# Tuning a minibinder against an OB-fold protein

The target was an OB-fold nucleic acid binding domain-containing protein from Pseudomonadota.

Target sequence, possibly one domain of the protein: MKKKIFTGLVLLSLFSMPGFAHHSGAMFDYSQLIEVTGVVKQFQYTNPHSWLIVDVTNEDGSVTTWGFEAEGPSSLMRAGIRRGDLPPGTPITIRGNPISDGRPAAAWFDAVINGETMNPGNGFAINPADE

Starting binder: ESRAIRWFKNRGLSPEEIAEYLREYAEVLLENDSTTRQDIQEFAEFVQEMRKYFGISDEAKEEIARLLKELVEKYLEQ

Folding the sequences together gives this model.
Amino acid sequence: MKKKIFTGLVLLSLFSMPGFAHHSGAMFDYSQLIEVTGVVKQFQYTNPHSWLIVDVTNEDGSVTTWGFEAEGPSSLMRAGIRRGDLPPGTPITIRGNPISDGRPAAAWFDAVINGETMNPGNGFAINPADE
Amino acid sequence: ESRAIRWFKNRGLSPEEIAEYLREYAEVLLENDSTTRQDIQEFAEFVQEMRKYFGISDEAKEEIARLLKELVEKYLEQ
């Protein structure tokens, strides 16, 4: 919730107005695993959930800002993911279980950064093909 | 073995790099006002697992033990 989020006032307001983030327990569609490629905008390394914010440039040149939810810093540290691992500007291909209402948000399953896979793990997100 | 152990093995981190990681993990917990008993228990288990699979110096063991004691005092014994 830093100045970058507030600097994007229109998008932040729309992104913040949905009650599900306020109510906890986002309704992710665990039957699907989506993939996007973009650039890290911000890695919010916070409790009880961290958020990986990714800017995706669409084919028409517009930018869609995605939010990938993860567990908090303790869980991420156990998975090998440090606060400084995902600075703004990092190219990323990321997969997750999308939110049911079609907004650009998902539960973070894994990502590829510089050819390496980064996986927060522990069942917060799933690959339905593995089940 | 856990996925974290496989990840650290694949990176080829030295014992010193593992010790630095464990210090960073403890600091993440100490910085966070929302750190819970479960978080501290999981950190202690992670330290034991990392020591089992990787070496760390006696000096690093003592430092990590002090950090764990600090976590217990800050969050569990109040």
């Amino acid at each position: 919730m830093k100045k970058k989020i507030f600097t994007g006032l229109v998008l932040l307001s729309l992104f913040s107005m949905p009650g599900f983030a306020h109510h906890s327990g986002a309704m992710f569609d665990y039957s699907q695993l989506i993939e996007v490629t973009g650039v890290v905008k911000q890695f919010q390394y916070t409790n009880p959930h961290s958020w990986l914010i990714v800017d995706v440039t669409n084919e028409d040149g517009s930018v869609t800002t995605w939010g990938f939810e993860a567990e908090g810093p303790s869980s991420l540290m156990r998975a090998g993911i440090r606060r400084g691992d995902l600075p703004p500007g990092t190219p990323i291909t990321i997969r997750g279980n999308p939110i049911s209402d079609g907004r650009p948000a998902a539960a973070w399953f894994d990502a590829v950064i510089n050819g390496e896979t980064m996986n927060p793990g522990n069942g917060f997100a799933i690959n339905p093909a593995d089940e | 073995e856990s996925r974290a152990i496989r990840w650290f093995k694949n990176r080829g981190l030295s014992p010193e790099e593992i010790a630095e990681y464990l210090r960073e993990y403890a600091e993440v917990l100490l910085e966070n006002d929302s750190t819970t008993r479960q978080d501290i228990q999981e950190f202690a288990e992670f330290v034991q697992e990392m020591r089992k699979y990787f070496g760390i110096s006696d000096e690093a063991k003592e430092e990590i033990a002090r950090l764990l004691k600090e976590l217990v005092e800050k969050y569990l014994e109040q």

All structures were computed, and every reported effect rests on a prediction about the interface rather than on a measurement.

## 1. Glu24Lys

Swapping in Glu24Lys left the design a much weaker predicted binder. Glu24, on the binder's second helix, had rested against the target's Met77 and formed a salt bridge with its Arg82. Lysine put a positive charge where that arginine's partner had been, which probably explains why no reliable binding mode emerged. The starting design remained the incumbent.

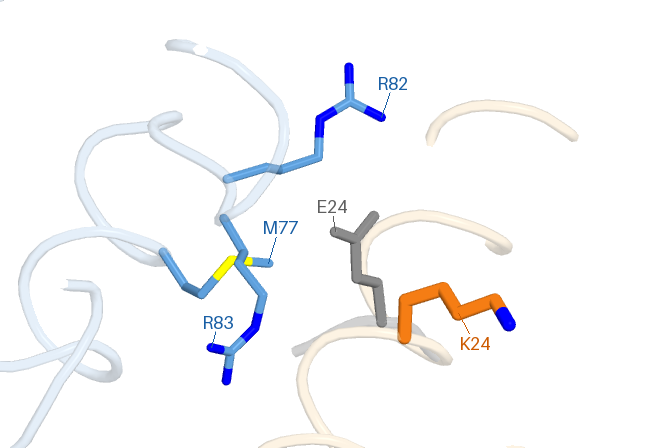
Glu24Lys overlaid on the earlier pose, with the old side chain gray, the new one orange, and the target's Met77, Arg82 and Arg83 blue. In every panel, a dashed line is a polar contact in that particular model; a bond that most other predictions lack is treated as absent in the text.

## 2. Tyr21Phe

For Tyr21Phe, predicted binding was lower. Tyr21, also on the second helix, had lain against the target's Met77, Gly80 and Arg82 and hydrogen-bonded to the backbone of Met77 and Ile81. Phenylalanine kept the packing but, lacking a hydroxyl, lost those bonds, a likely cause of the decline. Binder Trp7 also lost touch with target Gly80, and binder Tyr25 lost its hydrogen bond to target Arg78.

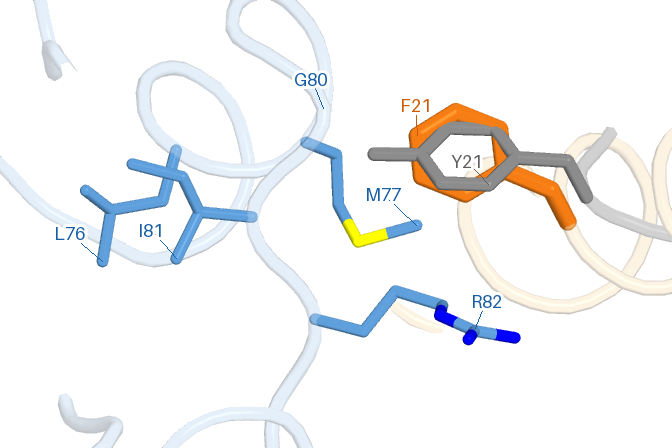
Tyr21Phe beside the target's Met77, Gly80, Ile81 and Arg82.

## 3. Tyr25Ser

The expected effect of Tyr25Ser on affinity was severely detrimental. One helical turn beyond position 21, Tyr25 had covered the target's Ser74, Met77 and Arg78 and hydrogen-bonded to Arg78. The variant could not be placed with confidence, presumably because serine's hydroxyl comes without tyrosine's reach or broad ring.

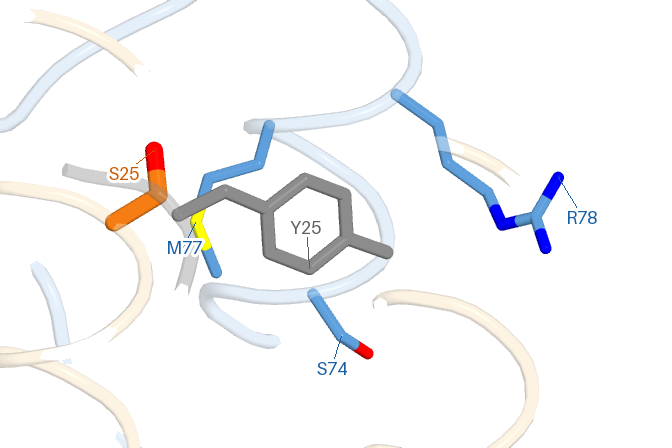
Tyr25Ser with the target's Ser74, Met77 and Arg78.

## 4. Glu24Tyr

Carrying Glu24Tyr, the binder was predicted to bind far worse than the incumbent. No dependable complex was found. Since neutral tyrosine fared as badly as lysine, the shared problem was probably losing the acid that paired with the target's Arg82, rather than charge repulsion alone.

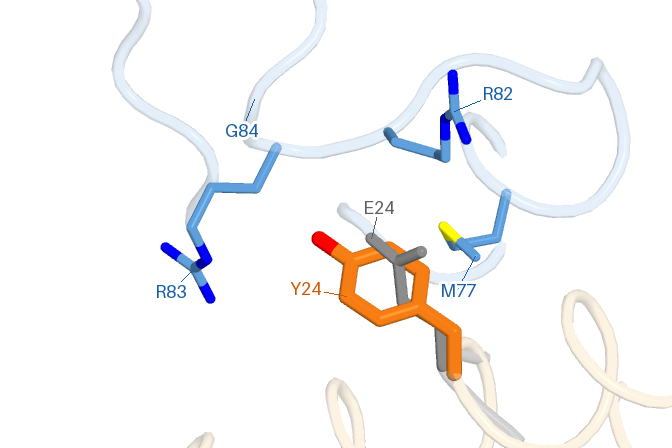
Glu24Tyr near the target's Met77, Arg82 and Arg83.

## 5. Tyr25Asn

Tyr25Asn greatly weakened predicted binding. Again the binder's placement was uncertain. Asparagine can hydrogen-bond, but like serine it was probably too short to cover the target's Ser74, Met77 and Arg78.

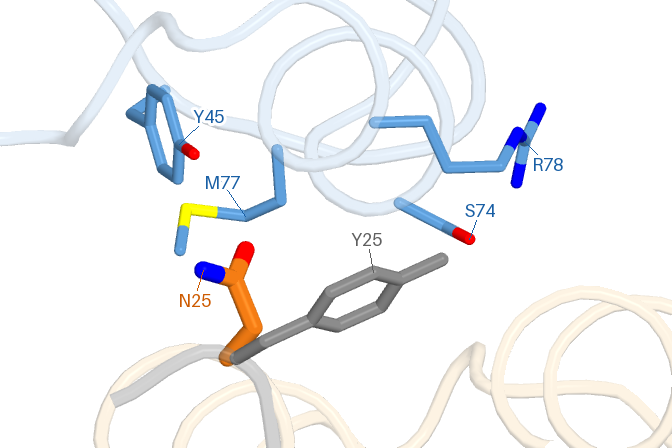
Tyr25Asn overlaid on the earlier pose, near the target's Ser74, Met77 and Arg78.

## 6. Asp33Pro

Applied to the incumbent, Asp33Pro favored binding in the prediction and was carried forward. Neither residue touched the target consistently from this loop after the binder's second helix, so contacts did not explain the gain. Proline restricts the backbone and may have steadied the loop.

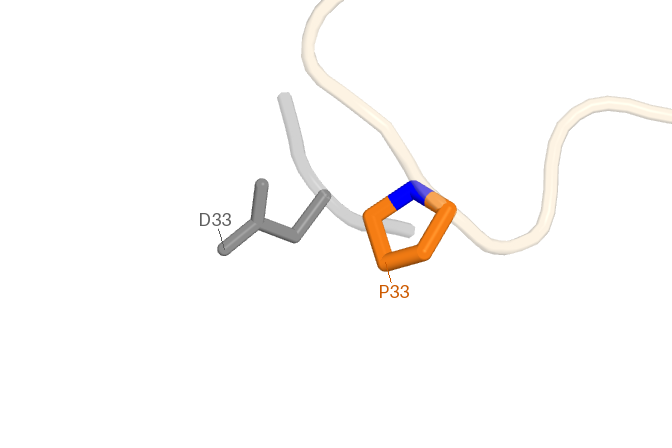
Asp33Pro, with no target residue close enough to draw.

## 7. Arg3Lys

Swapping in Arg3Lys left the design about as good a predicted binder, and the incumbent stayed. Near the binder's N-terminus, arginine had only grazed the target's Asn119, while lysine grazed Asn119 and Asn122. Elsewhere, binder Arg11 gained a salt bridge to target Glu116, and binder Trp7 left target Gly80. Either basic residue seemed acceptable at this lightly engaged position.

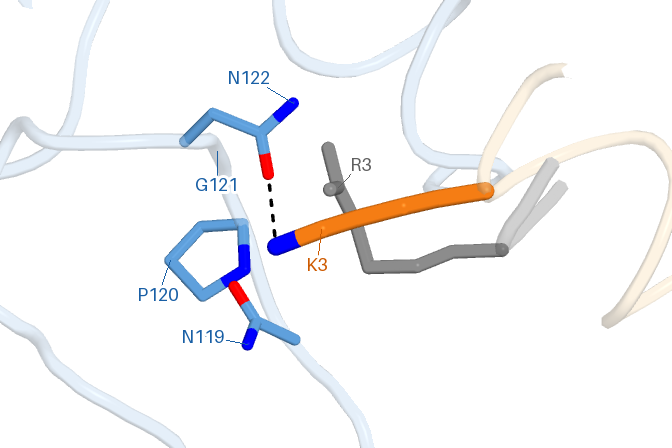
Arg3Lys beside the target's Asn119, Pro120, Gly121 and Asn122.

## 8. Tyr21Trp

For Tyr21Trp, modelled binding was lower. Tryptophan kept tyrosine's packing and added contact with the target's Ile81. It still hydrogen-bonded to the backbone of Met77, but no longer to that of Ile81. As with phenylalanine, an aromatic ring apparently could not fully replace tyrosine's particular shape and hydroxyl.

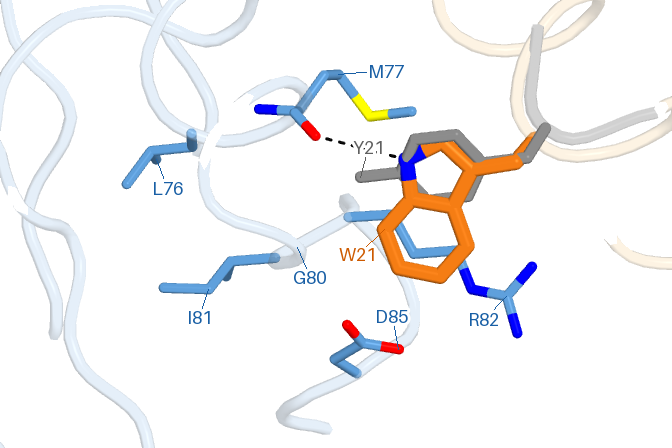
Tyr21Trp among the target's Met77, Gly80, Ile81 and Arg82.

## 9. Glu20Gln

Essentially no effect on affinity was expected from Glu20Gln, and it was not kept. Glu20, on the second helix, had made no lasting target contact, and glutamine merely brushed the target's Arg82. Unlike Glu24, this acid had no salt bridge with the target to lose.

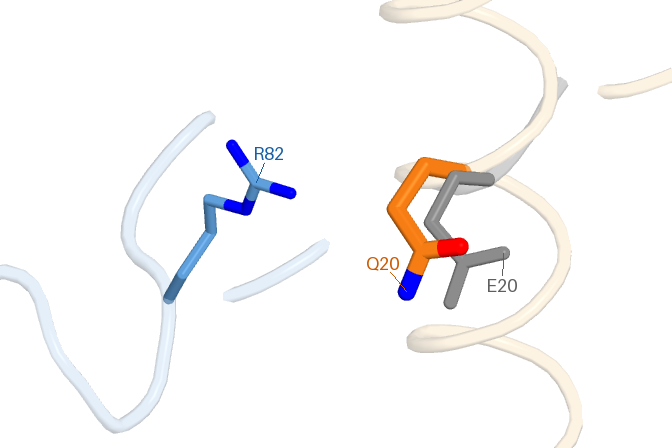
Glu20Gln near the target's Arg82.

## 10. Tyr21Ala

Carrying Tyr21Ala, the binder bound far worse than the incumbent in the prediction. No convincing arrangement with the target remained. Alanine removed both the hydroxyl and the ring that had lain over the target's Met77, Gly80 and Arg82. The milder losses with phenylalanine and tryptophan suggested that the ring itself contributed substantially.

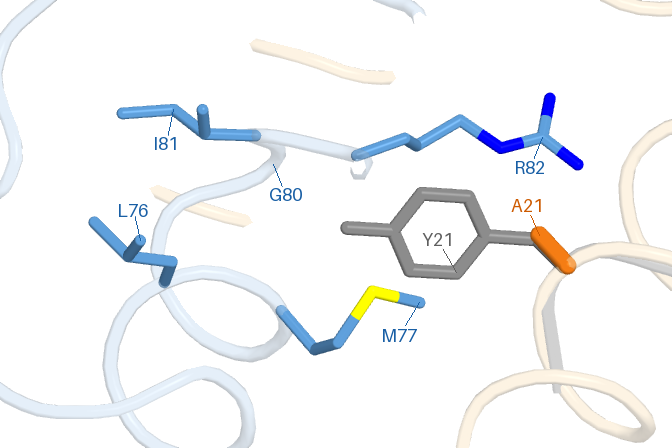
Tyr21Ala overlaid on the earlier pose, beside the target's Met77, Gly80, Ile81 and Arg82.

## 11. Tyr25His

Tyr25His weakened predicted binding. The binder shifted, and histidine met the target's Tyr45, Pro73 and Met77, giving up Ser74 and Arg78. Binder Val28 moved from target Pro73 to Tyr45 and Arg83, while binder Asn32 traded its hydrogen bond to target Asn47 for one to the Tyr45 backbone. A smaller ring perhaps salvaged packing that serine and asparagine could not, without reproducing tyrosine's fit.

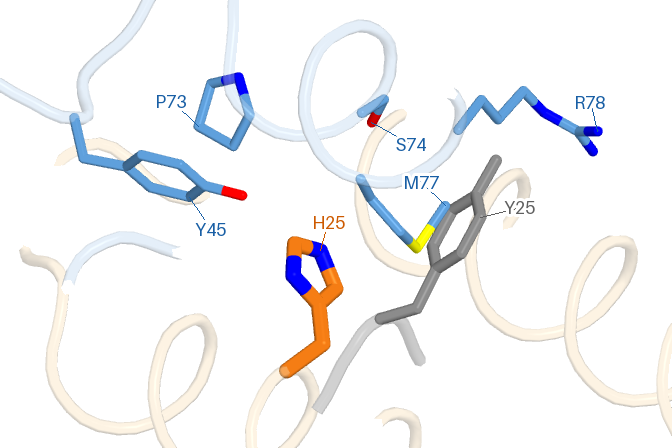
Tyr25His with the target's Tyr45, Pro73, Ser74, Met77 and Arg78.

## 12. Asn32Val

Applied to the incumbent, Asn32Val favored predicted binding, and this variant took its place. In the loop after the second helix, Asn32 had touched and hydrogen-bonded to the target's Asn47. Valine instead settled against target Pro73, a plausible nonpolar match.

The pose shifted too, so the gain may not have been purely local. Binder Tyr25 gained hydrogen bonds to the side chain and backbone of target Ser74, and binder Arg11 paired with target Glu116. Binder Phe8, Tyr21 and Val28 lost their contacts with target Gly80, Ile81 and Pro73, respectively.

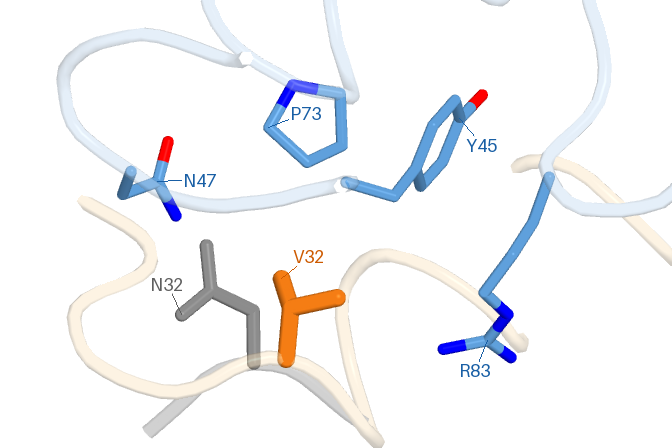
Asn32Val near the target's Tyr45, Asn47 and Pro73, with the old binder overlaid on the new pose.

## 13. Ala4Gly

Swapping in Ala4Gly made the design a stronger predicted binder and the new incumbent. On the first helix, both residues made only glancing contact with the target's Arg78. Binder Phe8 regained target Gly80, while binder Glu31 lost a salt bridge to target Arg83. Removing the methyl may have let the helix settle differently, but the contacts gave no clear explanation.

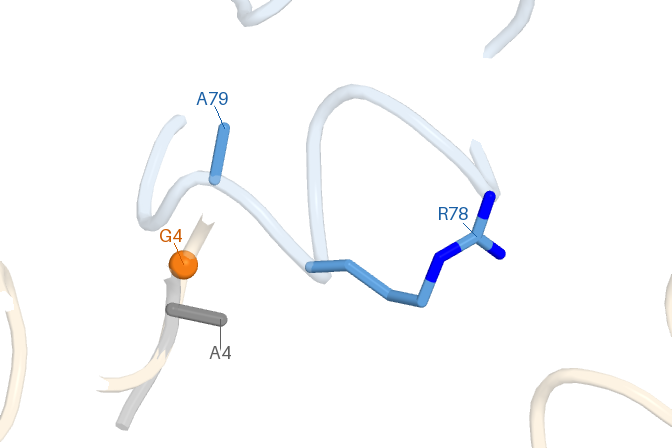
Ala4Gly beside the target's Arg78 and Ala79.

## 14. Val32Asp

For Val32Asp, computed binding was far lower. Aspartate abandoned the target's Pro73 and hydrogen-bonded to its Asn47, much as asparagine had. Binder Tyr21 gained hydrogen bonds to the target backbone, but binder Leu29 and Asp39 left target Ser74, and the backbone of binder Pro33 lost its bond to Asn47. Position 32 appeared to prefer nonpolar packing to a polar or charged group.

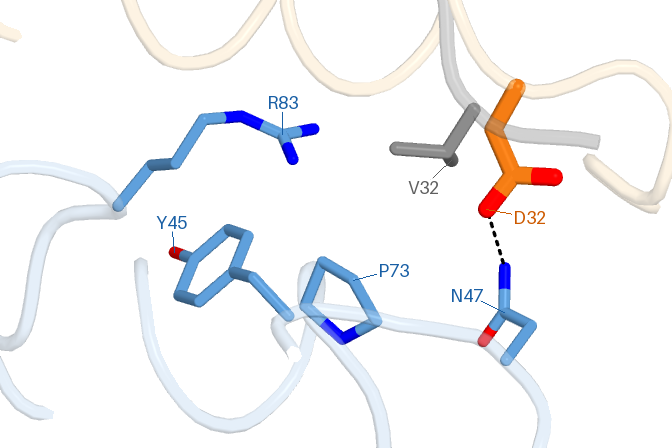
Val32Asp with the target's Tyr45, Asn47, Pro73 and Arg83.

## 15. Leu29Tyr

The predicted effect of Leu29Tyr on affinity was strongly detrimental. Leu29, late in the second helix, had sat against the target's Ser74. Tyrosine yielded no trustworthy pose, possibly because its longer, rigid side chain crowded that spot.

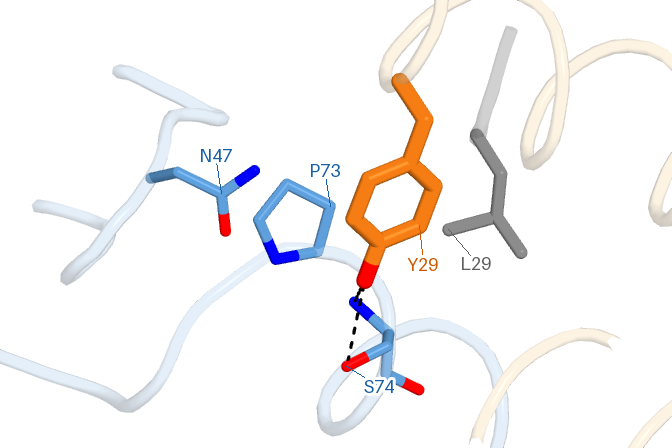
Leu29Tyr near the target's Asn47, Pro73 and Ser74.

## 16. Lys52Ala

Carrying Lys52Ala, the binder was expected to bind much like the incumbent, which was retained. Neither residue at this third-helix position engaged the target consistently, so shortening the side chain presumably cost the interface little.

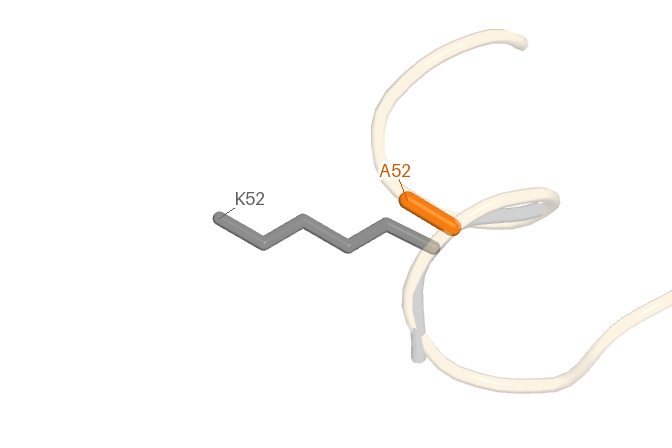
Lys52Ala, with the old binder overlaid on the new pose and no target residue close enough to draw.

## 17. Tyr25Trp

Tyr25Trp sharply weakened modelled binding. Tryptophan still covered the target's Ser74, Met77 and Arg78 but lost tyrosine's hydrogen bonds to Ser74 and Arg78. Binder Phe8, Leu29 and Pro33 also lost contacts, despite new ones from binder Glu31 and Glu42. With smaller and larger replacements both faring worse, the site seemed to need tyrosine's size and hydroxyl together.

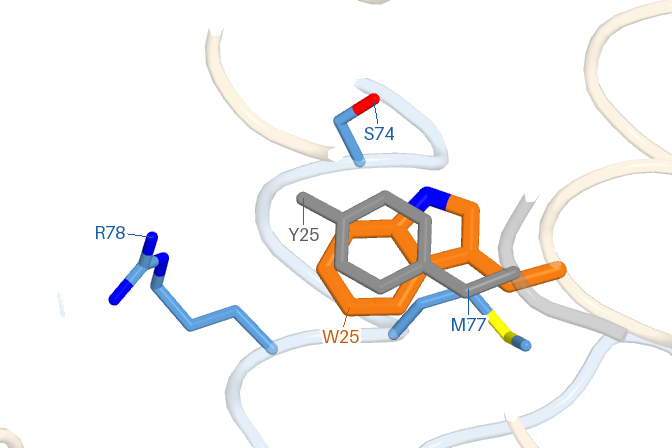
Tyr25Trp against the target's Ser74, Met77 and Arg78.

## 18. Val28Ala

Applied to the incumbent, Val28Ala heavily disfavored predicted binding. Val28, on the second helix, had nestled against the target's Met77, whereas alanine just skimmed its Tyr45. Binder Glu24 also lost its packing with target Met77 and Arg82. New polar contacts from binder Glu31, Asp39 and Glu42 apparently could not make up for the lost nonpolar surface.

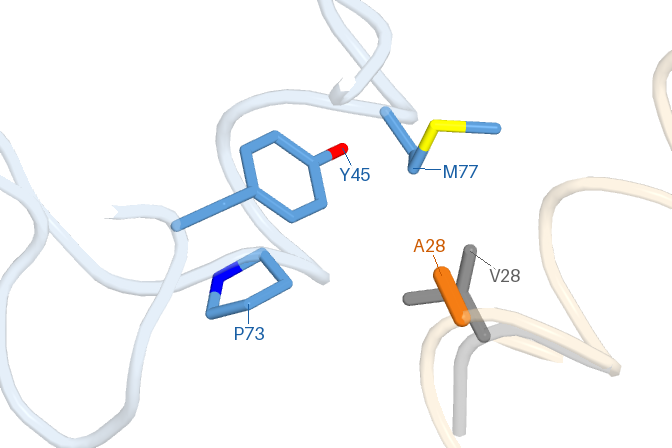
Val28Ala near the target's Tyr45, Pro73 and Met77.

## 19. Tyr21Leu

Swapping in Tyr21Leu left the design a far weaker predicted binder. Leucine still touched the target's Met77 and Arg82, but lost Gly80 and the hydrogen bond to the Met77 backbone. Together with alanine, it suggested that nonpolar character could not substitute for a flat aromatic ring here.

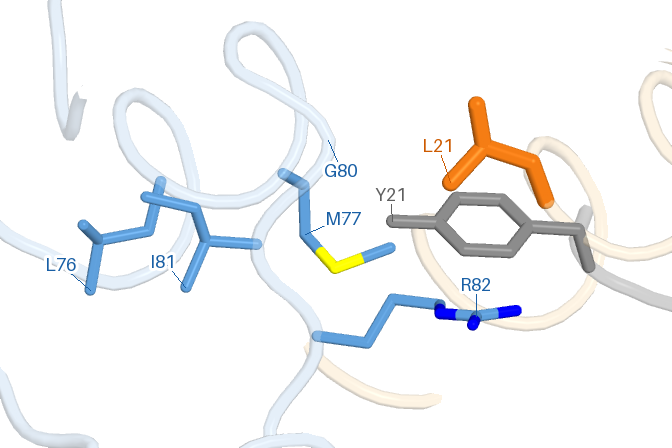
Tyr21Leu beside the target's Met77, Gly80 and Arg82.

## What the predictions favor

The best design was variant 13, which combined Asp33Pro, Asn32Val and Ala4Gly. It was predicted to bind far better than the start, with a confidently modelled interface.

Final binder: ESRGIRWFKNRGLSPEEIAEYLREYAEVLLEVPSTTRQDIQEFAEFVQEMRKYFGISDEAKEEIARLLKELVEKYLEQ

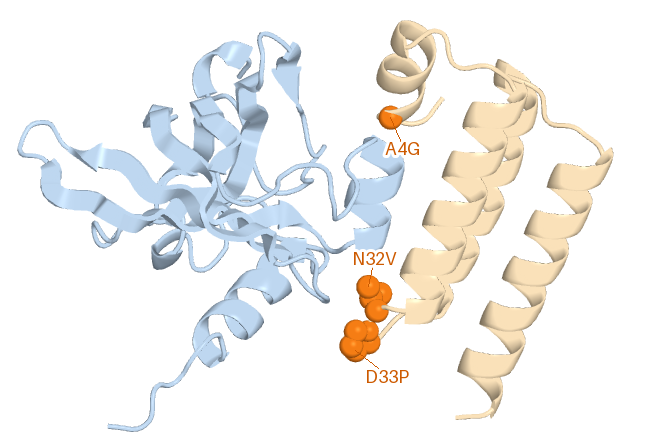
The final complex, with the target pale blue, the binder pale orange, and side chains that differ from the start as orange spheres.

The predictions favor a binder whose second helix covers the target from Pro73 to Arg82. Binder position 21 wants tyrosine, with its ring over target Met77, Gly80 and Arg82 and its hydroxyl reaching the backbone. Position 25 also wants tyrosine, spanning target Ser74, Met77 and Arg78. Glutamate at position 24 pairs with target Arg82, while the aliphatic Val28, Leu29 and Val32 suit target Met77, Ser74 and Pro73, respectively.

Binder Pro33 and Gly4 are also favored, for less certain reasons. Further contacts went untested by mutation, including binder Trp7 and Phe8 with target Gly80, binder Arg11 with target Glu116, and binder Glu42 and Phe46 with target Arg78. Binder positions 3, 20 and 52 tolerated the changes tried.

The predictions argue against replacing Tyr21 or Tyr25, even with another aromatic, and against removing the acid at position 24. They likewise disfavor shrinking position 28, putting a bulky ring at 29, or placing a polar residue, especially aspartate, at 32.